# An antibody interface with an AlpA family regulator

The target was an AlpA family transcriptional regulator from Pseudomonadota: MQSQPVTLIRRVELQRRVGLSKSAIYDRLDPKSTRHDPSFPRPVSLGGGRAVGFLEHEVDAYIAALVEASRAAA

The starting binder was an antibody Fv: VH: QVQLQQSGPGLVKPSGTLSLTCAVSGASISSLLNWSWVRQSPGRGLEWIGGINHEGNAFYSPSLKSRVTMSVDQPKNQFSLHLTSVTAADTAVYYCARLGPFKSYWGQGTLVTVSS VL: DIQLTQSPSSLSVSVGDRVTITCRASQAINKYLAWYQQKPGKAPKLLLYAASYLQSGVPSRFSGSGSGTDFTLTISSLQPEDFATYYCQHTLARGFFGGGTKVEIK

A model of the two together, with the target as the first chain:
């Protein structure tokens, strides 16, 4: 078996998909923030610059979990 | 580092109430995804009990939902499990957990014995 | 409610064997299934998530496949540290587990 392909998305696309501002995303990533979320997708460096990406499959999984949590029925 | 630390009594009488608390450090209870309780009877499989978010919205396993409640204490950064009307069948190791979609964190486990 | 049925419930195997464990969901769950390893006296350890993605630090001999209702965990060449019980788990808000598969030495 082969591992699944890995796709990176940029922060602007992440903001669009999760509906969060830039600062809200960084609050979720910062372990000192009152909004720190250990389940939030973590950034991946895109090489020798300051650019970061996010693993699309982690973003998709996070959104799916969030949607189901919001819509769960008794 | 994210840590989940459990507390609560390990012995409960039949028909009593099992009560456990999970203290969270290195992360905020105020996340959007749920915090969970899971149990495992001796020599048996893992059973998800329920999950609760920081606002107190909870979802329970159908087999337990008539006897289970969960609560959150945001100021103390803790969440709790209460299971009423216990019998010997409720004897198990109880875990609190953060069961994320791509990463999980687990408490140390608490053996709770239901015994007269 | 979603039921997860694992098979087999146990395996008696030797080091170096290829091990295959299956998990069937009672309803389609897309790829939102995780695999856990548990050793006696320890909390479960996440191995794979979203059906096929390895958790950091998990050896590449572990692989997963499937979507919808039918999922498979494979260990390509079993090592001594892989004797354990394995669980599948639905990873959305309701975190139901399969019944487990005990992998033990022949």
């Amino acid at each position: 078996m082969q591992s699944q392909p890995v796709t990176l998305i940029r922060r602007v696309e992440l903001q669009r998909r999760v509906g969060l501002s830039k600062s809200a995303i960084y609050d979720r990533l910062d372990p000192k923030s009152t909004r720190h979320d250990p389940s939030f997708p973590r950034p991946v460096s895109l090489g020798g610059g300051r650019a970061v990406g996010f693993l699309e499959h982690e973003v998709d999984a996070y959104i799916a979990a969030l949607v189901e949590a919001s819509r769960a029925a008794a | 580092q994210v840590q989940l630390q459990q507390s609560g009594p390990g012995l409960v009488k039949p028909s009593g109430t099992l009560s456990l608390t999970c203290a969270v450090s290195g992360a905020s209870i105020s996340s959007l995804l749920n915090w969970s309780w899971v149990r495992q009877s001796p020599g048996r499989g893992l059973e998800w009990i329920g999950g609760i978010n920081h606002e107190g919205n909870a979802f329970y396993s159908p087999s337990l939902k008539s006897r289970v409640t969960m609560s959150v204490d945001q100021p103390k950064n803790q969440f709790s499990l209460h299971l009423t009307s216990v019998t010997a069948a409720d004897t198990a190791v109880y875990y609190c957990a953060r069961l994320g979609p791509f990463k999980s964190y687990w408490g140390q486990g608490t053996l709770v014995t239901v015994s007269s | 409610d979603i039921q997860l049925t694992q098979s087999p419930s146990s395996l008696s195997v030797s080091v170096g064997d290829r091990v295959t464990i299956t998990c069937r969901a009672s309803q389609a769950i897309n790829k939102y299934l995780a695999w856990y390893q548990q050793k006696p006296g320890k909390a479960p350890k996440l191995l794979l998530y979203a059906a096929s993605y390895l958790q950091s630090g998990v050896p590449s001999r572990f692989s997963g496949s499937g979507s919808g209702t039918d999922f498979t965990l494979t260990i390509s060449s079993l090592q001594p540290e892989d004797f354990a019980t394995y669980y599948c788990q639905h990873t959305l808000a309701r975190g139901f587990f399969g019944g487990g598969t005990k992998v033990e030495i022949k």

The site comprised a helical face (H57 to A73), a loop (P31 to R42) and the N-terminal segment around Q4. Initially, heavy chain (HC) CDR-H1 and CDR-H3 spanned loop and helix, while the light chain (LC) met the helix and Q4. Everything said here about structures and binding came from computational prediction, not measurement.

Binder residues carry HC or LC, and unprefixed residues belong to the target. Numbering is sequential along each chain. Each variant was made from, and compared with, the best design so far, called the template.

## CDR-L2, CDR-H3 and their surroundings

The variant HC R98->Y/LC Y53->W/LC T91->L was predicted to bind better than the starting design and became the template. HC Y98 gave up a salt bridge with D37 but kept the hydrogen bond to S39 and lay against that residue. The larger LC W53 reached V6 as well as Q4 and H57, while LC L91 only grazed A65. Added nonpolar contact may have helped, although no replacement was isolated.

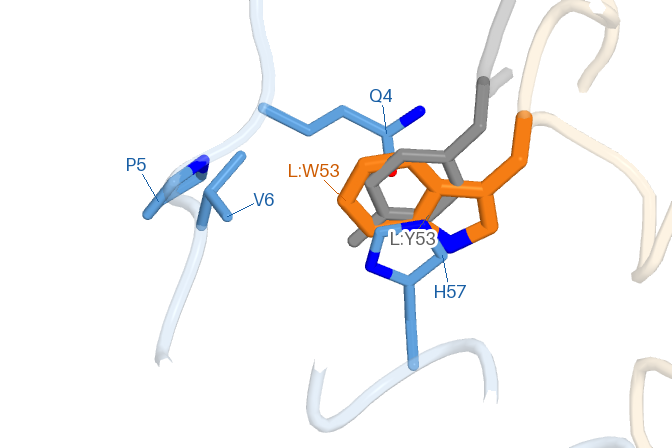
LC Y53->W is shown with the old side chain in gray, the new in orange, and target Q4, P5, V6 and H57 in blue. These views use one predicted model apiece and draw its polar contacts as dashes; the description keeps to bonds found in a majority of the models.

With HC H54->S/LC W53->Y/LC A93->G, computed binding went down. The tyrosine no longer reached V6, and glycine removed the methyl group that had rested on A69. HC position 54 made no lasting contact in either form, so the LC losses offered the likelier explanation.

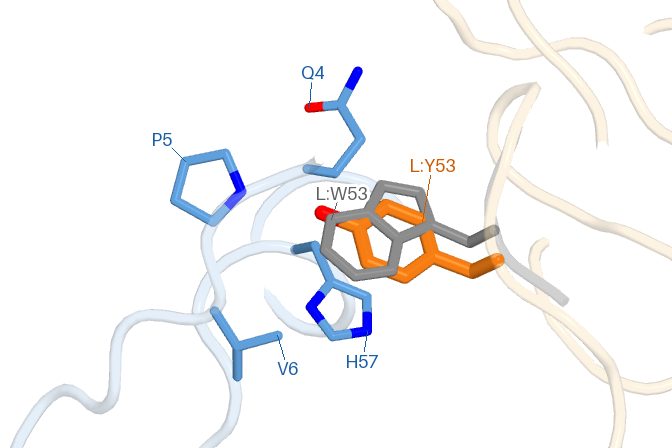
LC W53->Y is shown beside target Q4, P5, V6 and H57.

HC N57->H/HC P101->V/LC Y49->K scored far below the template and could not be placed reliably on the target. HC P101 had sat against A61, Y62 and A65, and framework residue LC Y49 had packed against and hydrogen-bonded to H57, whereas HC N57 had no stable partner. Losing the rigid proline or the tyrosine may have undermined the fit to the helix.

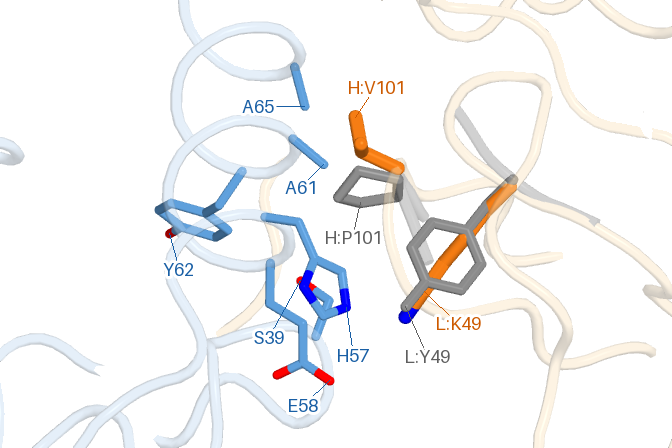
HC P101->V/LC Y49->K is laid onto the template's pose, with target S39, H57, E58, A61, Y62 and A65.

The variant HC G26->N/HC K103->R/HC Y105->D/LC L92->Y was predicted to bind worse. HC N26 formed a backbone hydrogen bond to H36, and LC Y92 added contact with A64. However, HC D105 lost the aromatic packing on P38, and HC R103 brought its positive charge close to R42. These costs plausibly outweighed the gains.

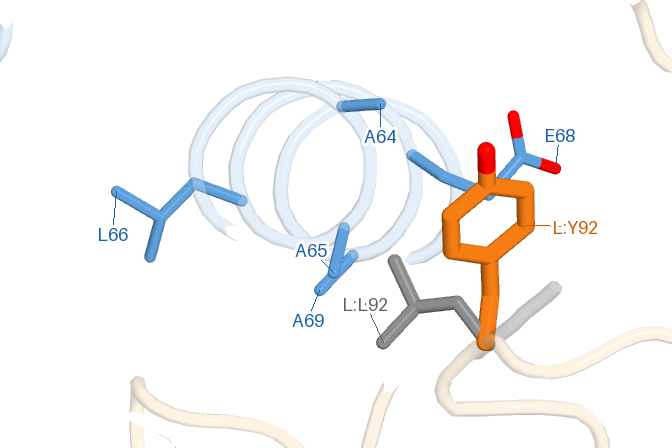
LC L92->Y is shown with target A64, A65, L66, E68 and A69.

## CDR-H1, CDR-H3 and the target loop

Computed binding went up with HC S28->H/HC N34->F, and both replacements were carried forward. HC H28 stayed against T34 without the serine's hydrogen bond to its backbone, which HC S31 now supplied. HC F34 reached A69, where the asparagine had made no lasting contact. An aromatic ring suits this alanine-rich surface, but its contribution could not be separated from the histidine's.

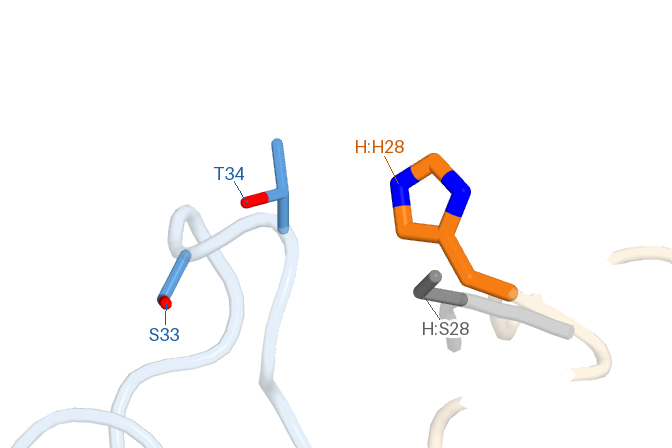
HC S28->H is shown beside target S33 and T34.

HC A27->S/HC Y98->R scored about level with the template, which was retained. HC S27 added a hydrogen bond to H36, and HC R98 restored the salt bridge with D37. Meanwhile, HC L32 and HC K103 lost interactions with P38, suggesting an even exchange of contacts along the loop.

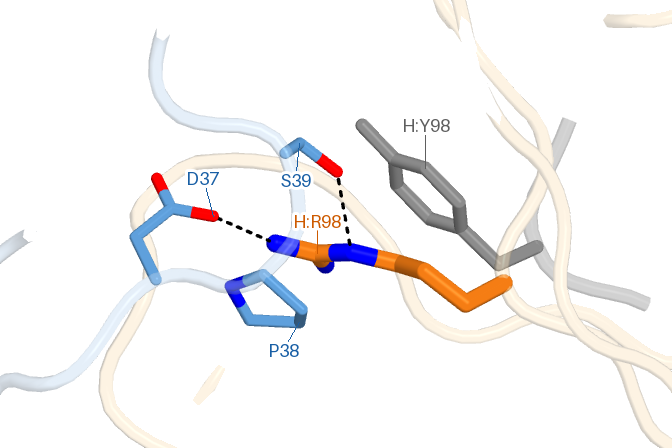
HC Y98->R is shown with target D37, P38 and S39.

For HC H28->S/HC F34->I/HC Y98->R/LC W53->Y, computed binding fell sharply. HC S28 regained its bond to the T34 backbone, HC R98 paired with D37, and HC I34 still touched A69, but LC Y53 lost V6. The restored polar contacts apparently could not compensate for removing or shrinking several rings.

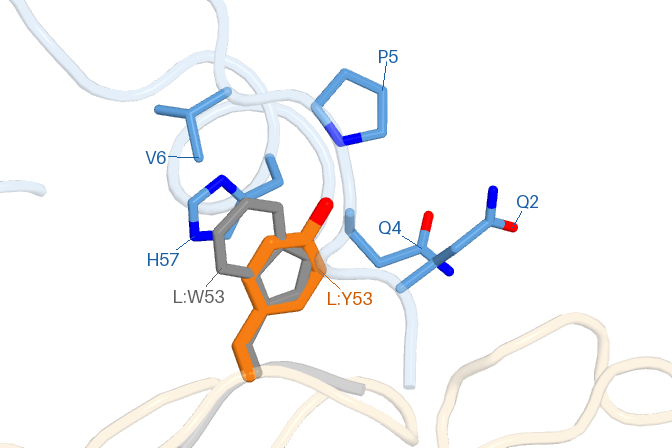
LC W53->Y is shown with target Q2, Q4, P5, V6 and H57.

The variant HC H28->S/HC F59->L/HC K103->D/LC W53->F was predicted to bind much worse. HC D103 formed a salt bridge with R42 in place of contacts with P38 and S39. The other replacements all thinned the interface: HC S28 scarcely met T34, HC L59 lost A73, and LC F53 kept only H57. Pairing with R42 did not rescue this combination.

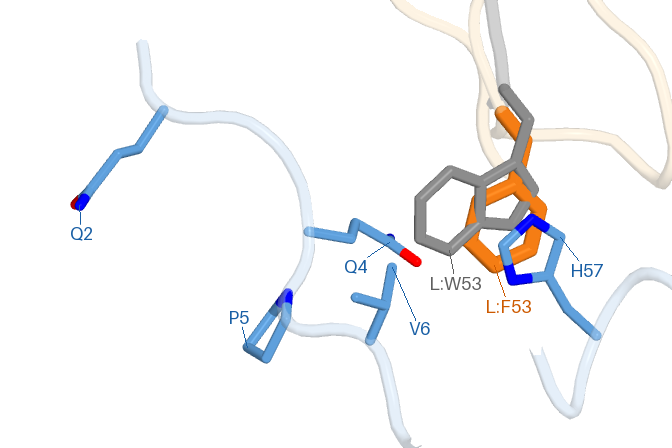
LC W53->F is shown beside target Q2, Q4, P5, V6 and H57.

## The helical face and its flanks

HC Y98->F/LC Y49->P scored far below the template, with no dependable binding geometry. Phenylalanine lacked the hydroxyl available for bonding to S39, and proline could not reproduce the tyrosine's interactions with H57. Proline may also have distorted the framework beside CDR-L2.

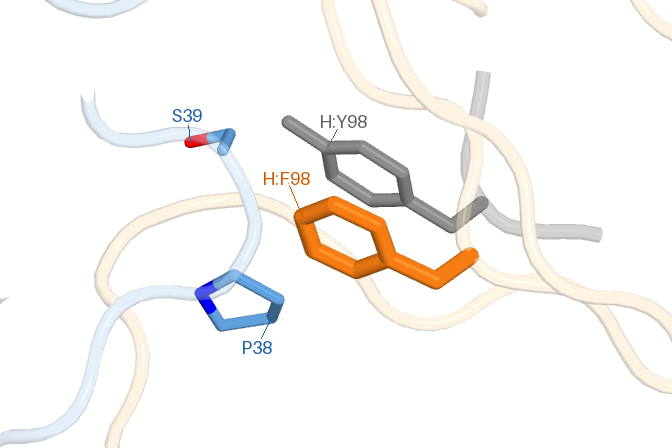
HC Y98->F is shown with target P38 and S39.

Computed binding went down with HC S31->Y/HC L33->S/LC S52->N/LC A93->M. HC L33 had covered the hydrophobic patch of Y62, A65 and L66, which the small, polar serine largely vacated. HC Y31 traded hydrogen bonds to the T34 and H36 backbone for packing on R35. LC M93 kept A69 but lost E68, while LC N52 preserved the bond to Q4. The vacated patch was one plausible cause among several.

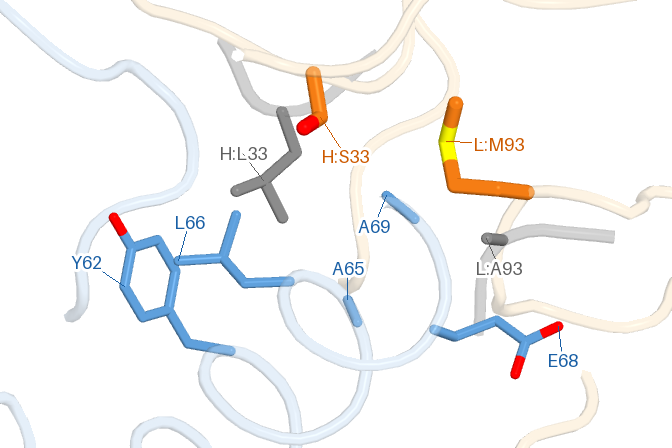
LC A93->M/HC L33->S is shown with target Y62, A65, L66, E68 and A69.

LC W53->F/LC L54->H/LC L92->N was predicted to bind worse. LC F53 lost Q4 and V6, and LC H54 offered only a glancing contact with Q4. LC N92 withdrew from A64 and A65, and the neighbouring CDR-L3 backbone lost its hydrogen bonds to E68. Both loops thus covered less of the target, which probably explained the decline.

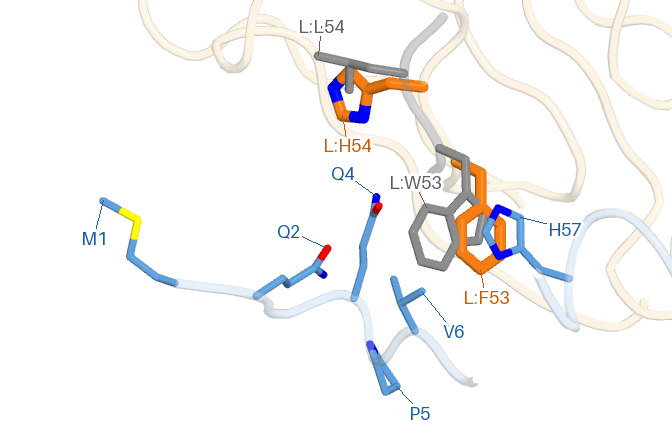
LC W53->F/LC L54->H is shown with target M1, Q2, Q4, P5, V6 and H57.

The variant HC A58->M/HC F59->Y/LC Y32->P/LC A93->R scored far below the template, and its position on the target was uncertain. Previously, LC Y32 had covered A61 and A64, LC A93 had fitted against E68 and A69, HC F59 had met A72 and A73, and HC A58 had brushed A73. Removing the CDR-L1 ring or crowding the helix with larger side chains could have been responsible.

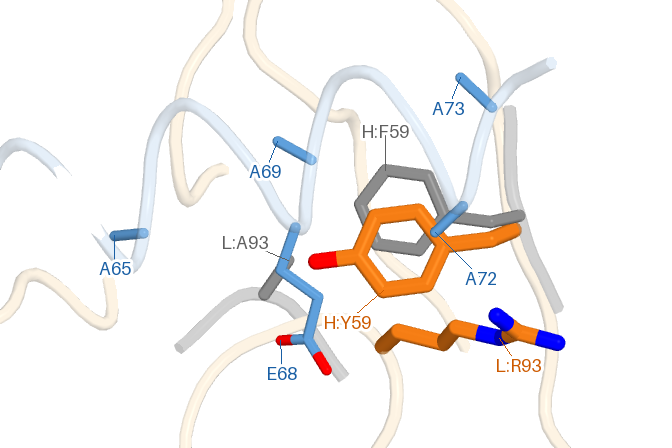
LC A93->R/HC F59->Y is laid onto the template's pose, with target A65, E68, A69, A72 and A73.

## The CDR-H3 junction between loop and helix

With HC A27->S/HC Y98->R/HC K103->S/LC A93->G, computed binding went up, and this variant became the template. HC S27 hydrogen-bonded to H36 and HC R98 paired with D37, while HC S103 only skimmed P38 and S39 and LC G93 left E68 and A69. The binder shifted, bringing HC H28 to the S33 backbone and HC F34 onto A72.

Because the first two replacements had been neutral on the same template, the gain depended on adding one or both of the others. Smaller side chains may have permitted the shift, although LC G93 had also appeared in a lower-scoring variant.

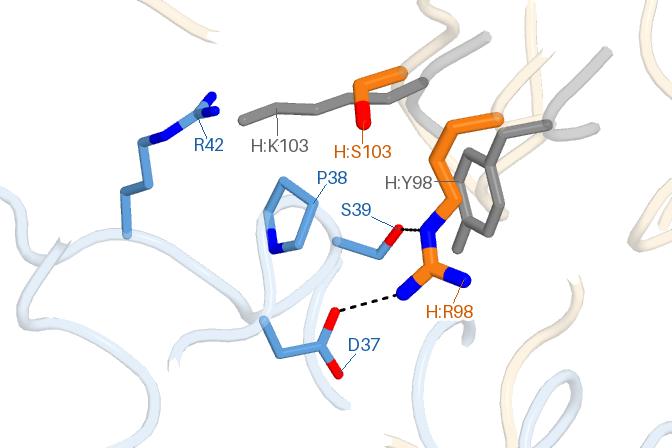
HC Y98->R/HC K103->S is shown with target D37, P38, S39 and R42.

HC H28->S/HC P101->S/HC F102->Y/LC W53->Y was predicted to bind much worse and yielded no trustworthy complex. In the template, HC P101 lay on A61 and A65, and HC F102 nestled among S39, F40, P41 and E58. Making both more polar may have disturbed this junction, while the other replacements put contacts with S33, T34 and V6 at risk.

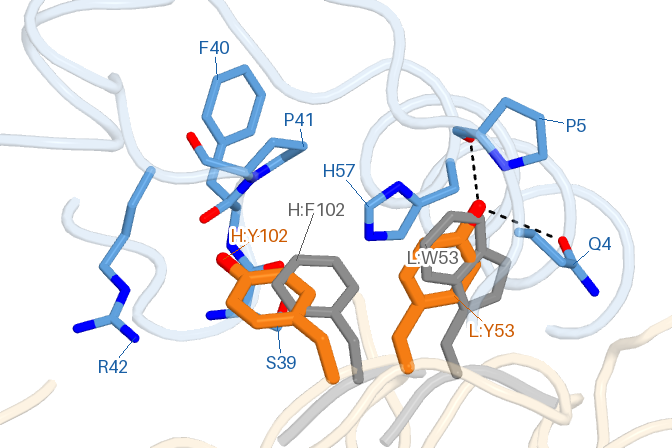
HC F102->Y/LC W53->Y is shown with target Q4, P5, S39, F40, P41, R42 and H57.

## The CDR-H1 and CDR-H2 edges

Computed binding dropped steeply with HC S27->M/HC F34->I/HC W35->M/HC F59->W. HC M27 kept P38 but lost H36, and nearby hydrogen bonds from HC H28 and HC S30 disappeared. HC I34 lost A72, although HC W59 gained A73. HC W35 had only grazed P38, so any cost of the methionine, which made no stable contact, may have arisen within the antibody.

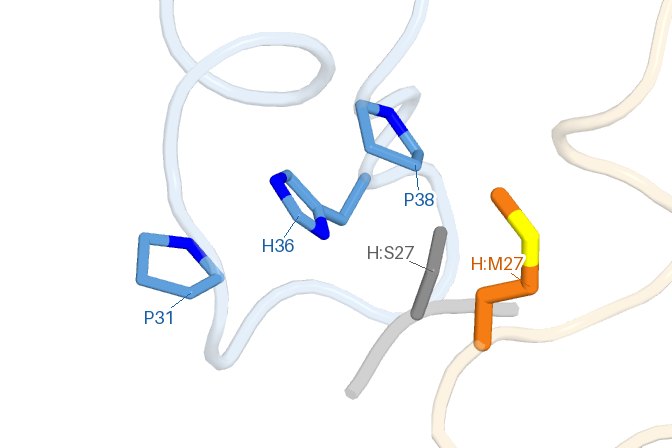
HC S27->M is shown beside target P31, H36 and P38.

The variant HC N57->D/HC F59->L/HC F102->Y scored below the template. HC D57 settled against A73 and HC L59 retained A72, although HC F34 lost it. HC Y102 kept E58 but exchanged packing on S39, F40 and P41 for hydrogen bonds to the S39 and F40 backbone. This suggested, without isolating the effect, that the pocket preferred a nonpolar ring.

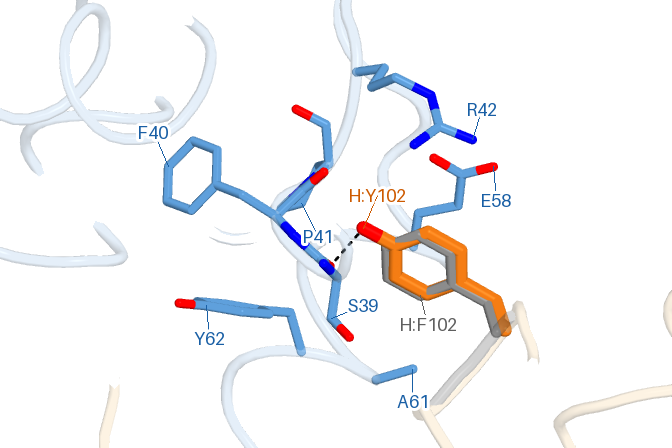
HC F102->Y is shown with target S39, F40, P41, R42, E58, A61 and Y62.

HC G26->N/HC N57->R left computed binding essentially unchanged, and the template was kept. HC N26, like the glycine, hardly reached P31 and H36. HC R57 lay against A73 and hydrogen-bonded to its backbone, but this peripheral contact was perhaps too exposed to matter.

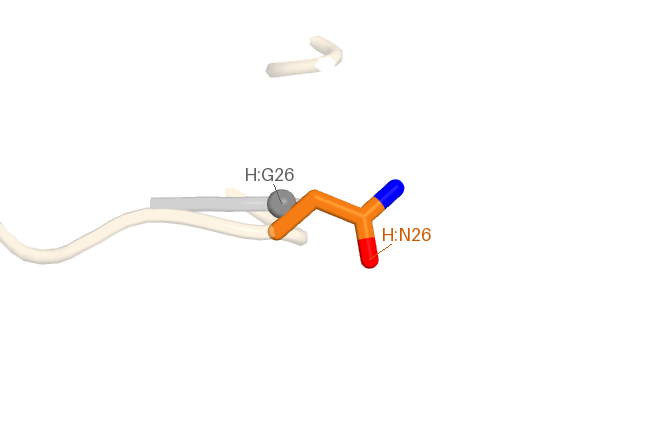
HC G26->N is shown with no target residue near enough to draw.

## What the target wanted from a binder

The best design overall was the template produced by HC A27->S/HC Y98->R/HC K103->S/LC A93->G: VH: QVQLQQSGPGLVKPSGTLSLTCAVSGSHISSLLFWSWVRQSPGRGLEWIGGINHEGNAFYSPSLKSRVTMSVDQPKNQFSLHLTSVTAADTAVYYCARLGPFSSYWGQGTLVTVSS VL: DIQLTQSPSSLSVSVGDRVTITCRASQAINKYLAWYQQKPGKAPKLLLYAASWLQSGVPSRFSGSGSGTDFTLTISSLQPEDFATYYCQHLLGRGFFGGGTKVEIK

It differed from the start by HC A27->S/HC S28->H/HC N34->F/HC K103->S/LC Y53->W/LC T91->L/LC A93->G, with HC R98 restored. It was predicted to bind far better than the starting design, and its interface was modelled with moderate confidence.

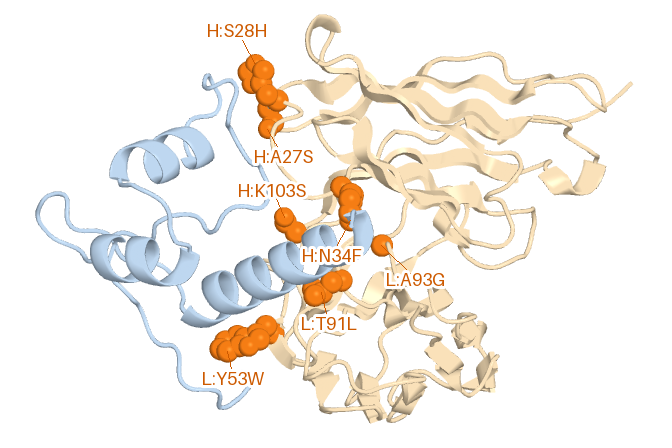
The whole final complex is shown with the target in pale blue, the binder in pale orange, and side chains differing from the start as orange spheres.

Because replacements always came in groups, preferences at single positions remained inferences. Along the helix, the predictions favored nonpolar and aromatic cover: HC L33 on Y62, A65 and L66, HC P101 and LC Y32 around A61, HC F34 on A69 and A72, and LC L92 near A65. They also favored LC Y49 against H57, the broad ring of LC W53 reaching V6, and the nonpolar HC F102 between loop and helix. At the loop, the favored combination placed HC H28 on S33 and T34 and HC Y105 on P38, with polar HC S27 and HC R98 meeting H36 and D37. That polar pair brought a gain only alongside the small residues HC S103 and LC G93.

The predictions disfavored variants that shrank LC W53, replaced LC Y49 or HC P101, put proline at LC position 32, made the hydrophobic contacts polar, or brought positive charge close to R42. New hydrogen bonds and salt bridges often failed to make up for lost packing.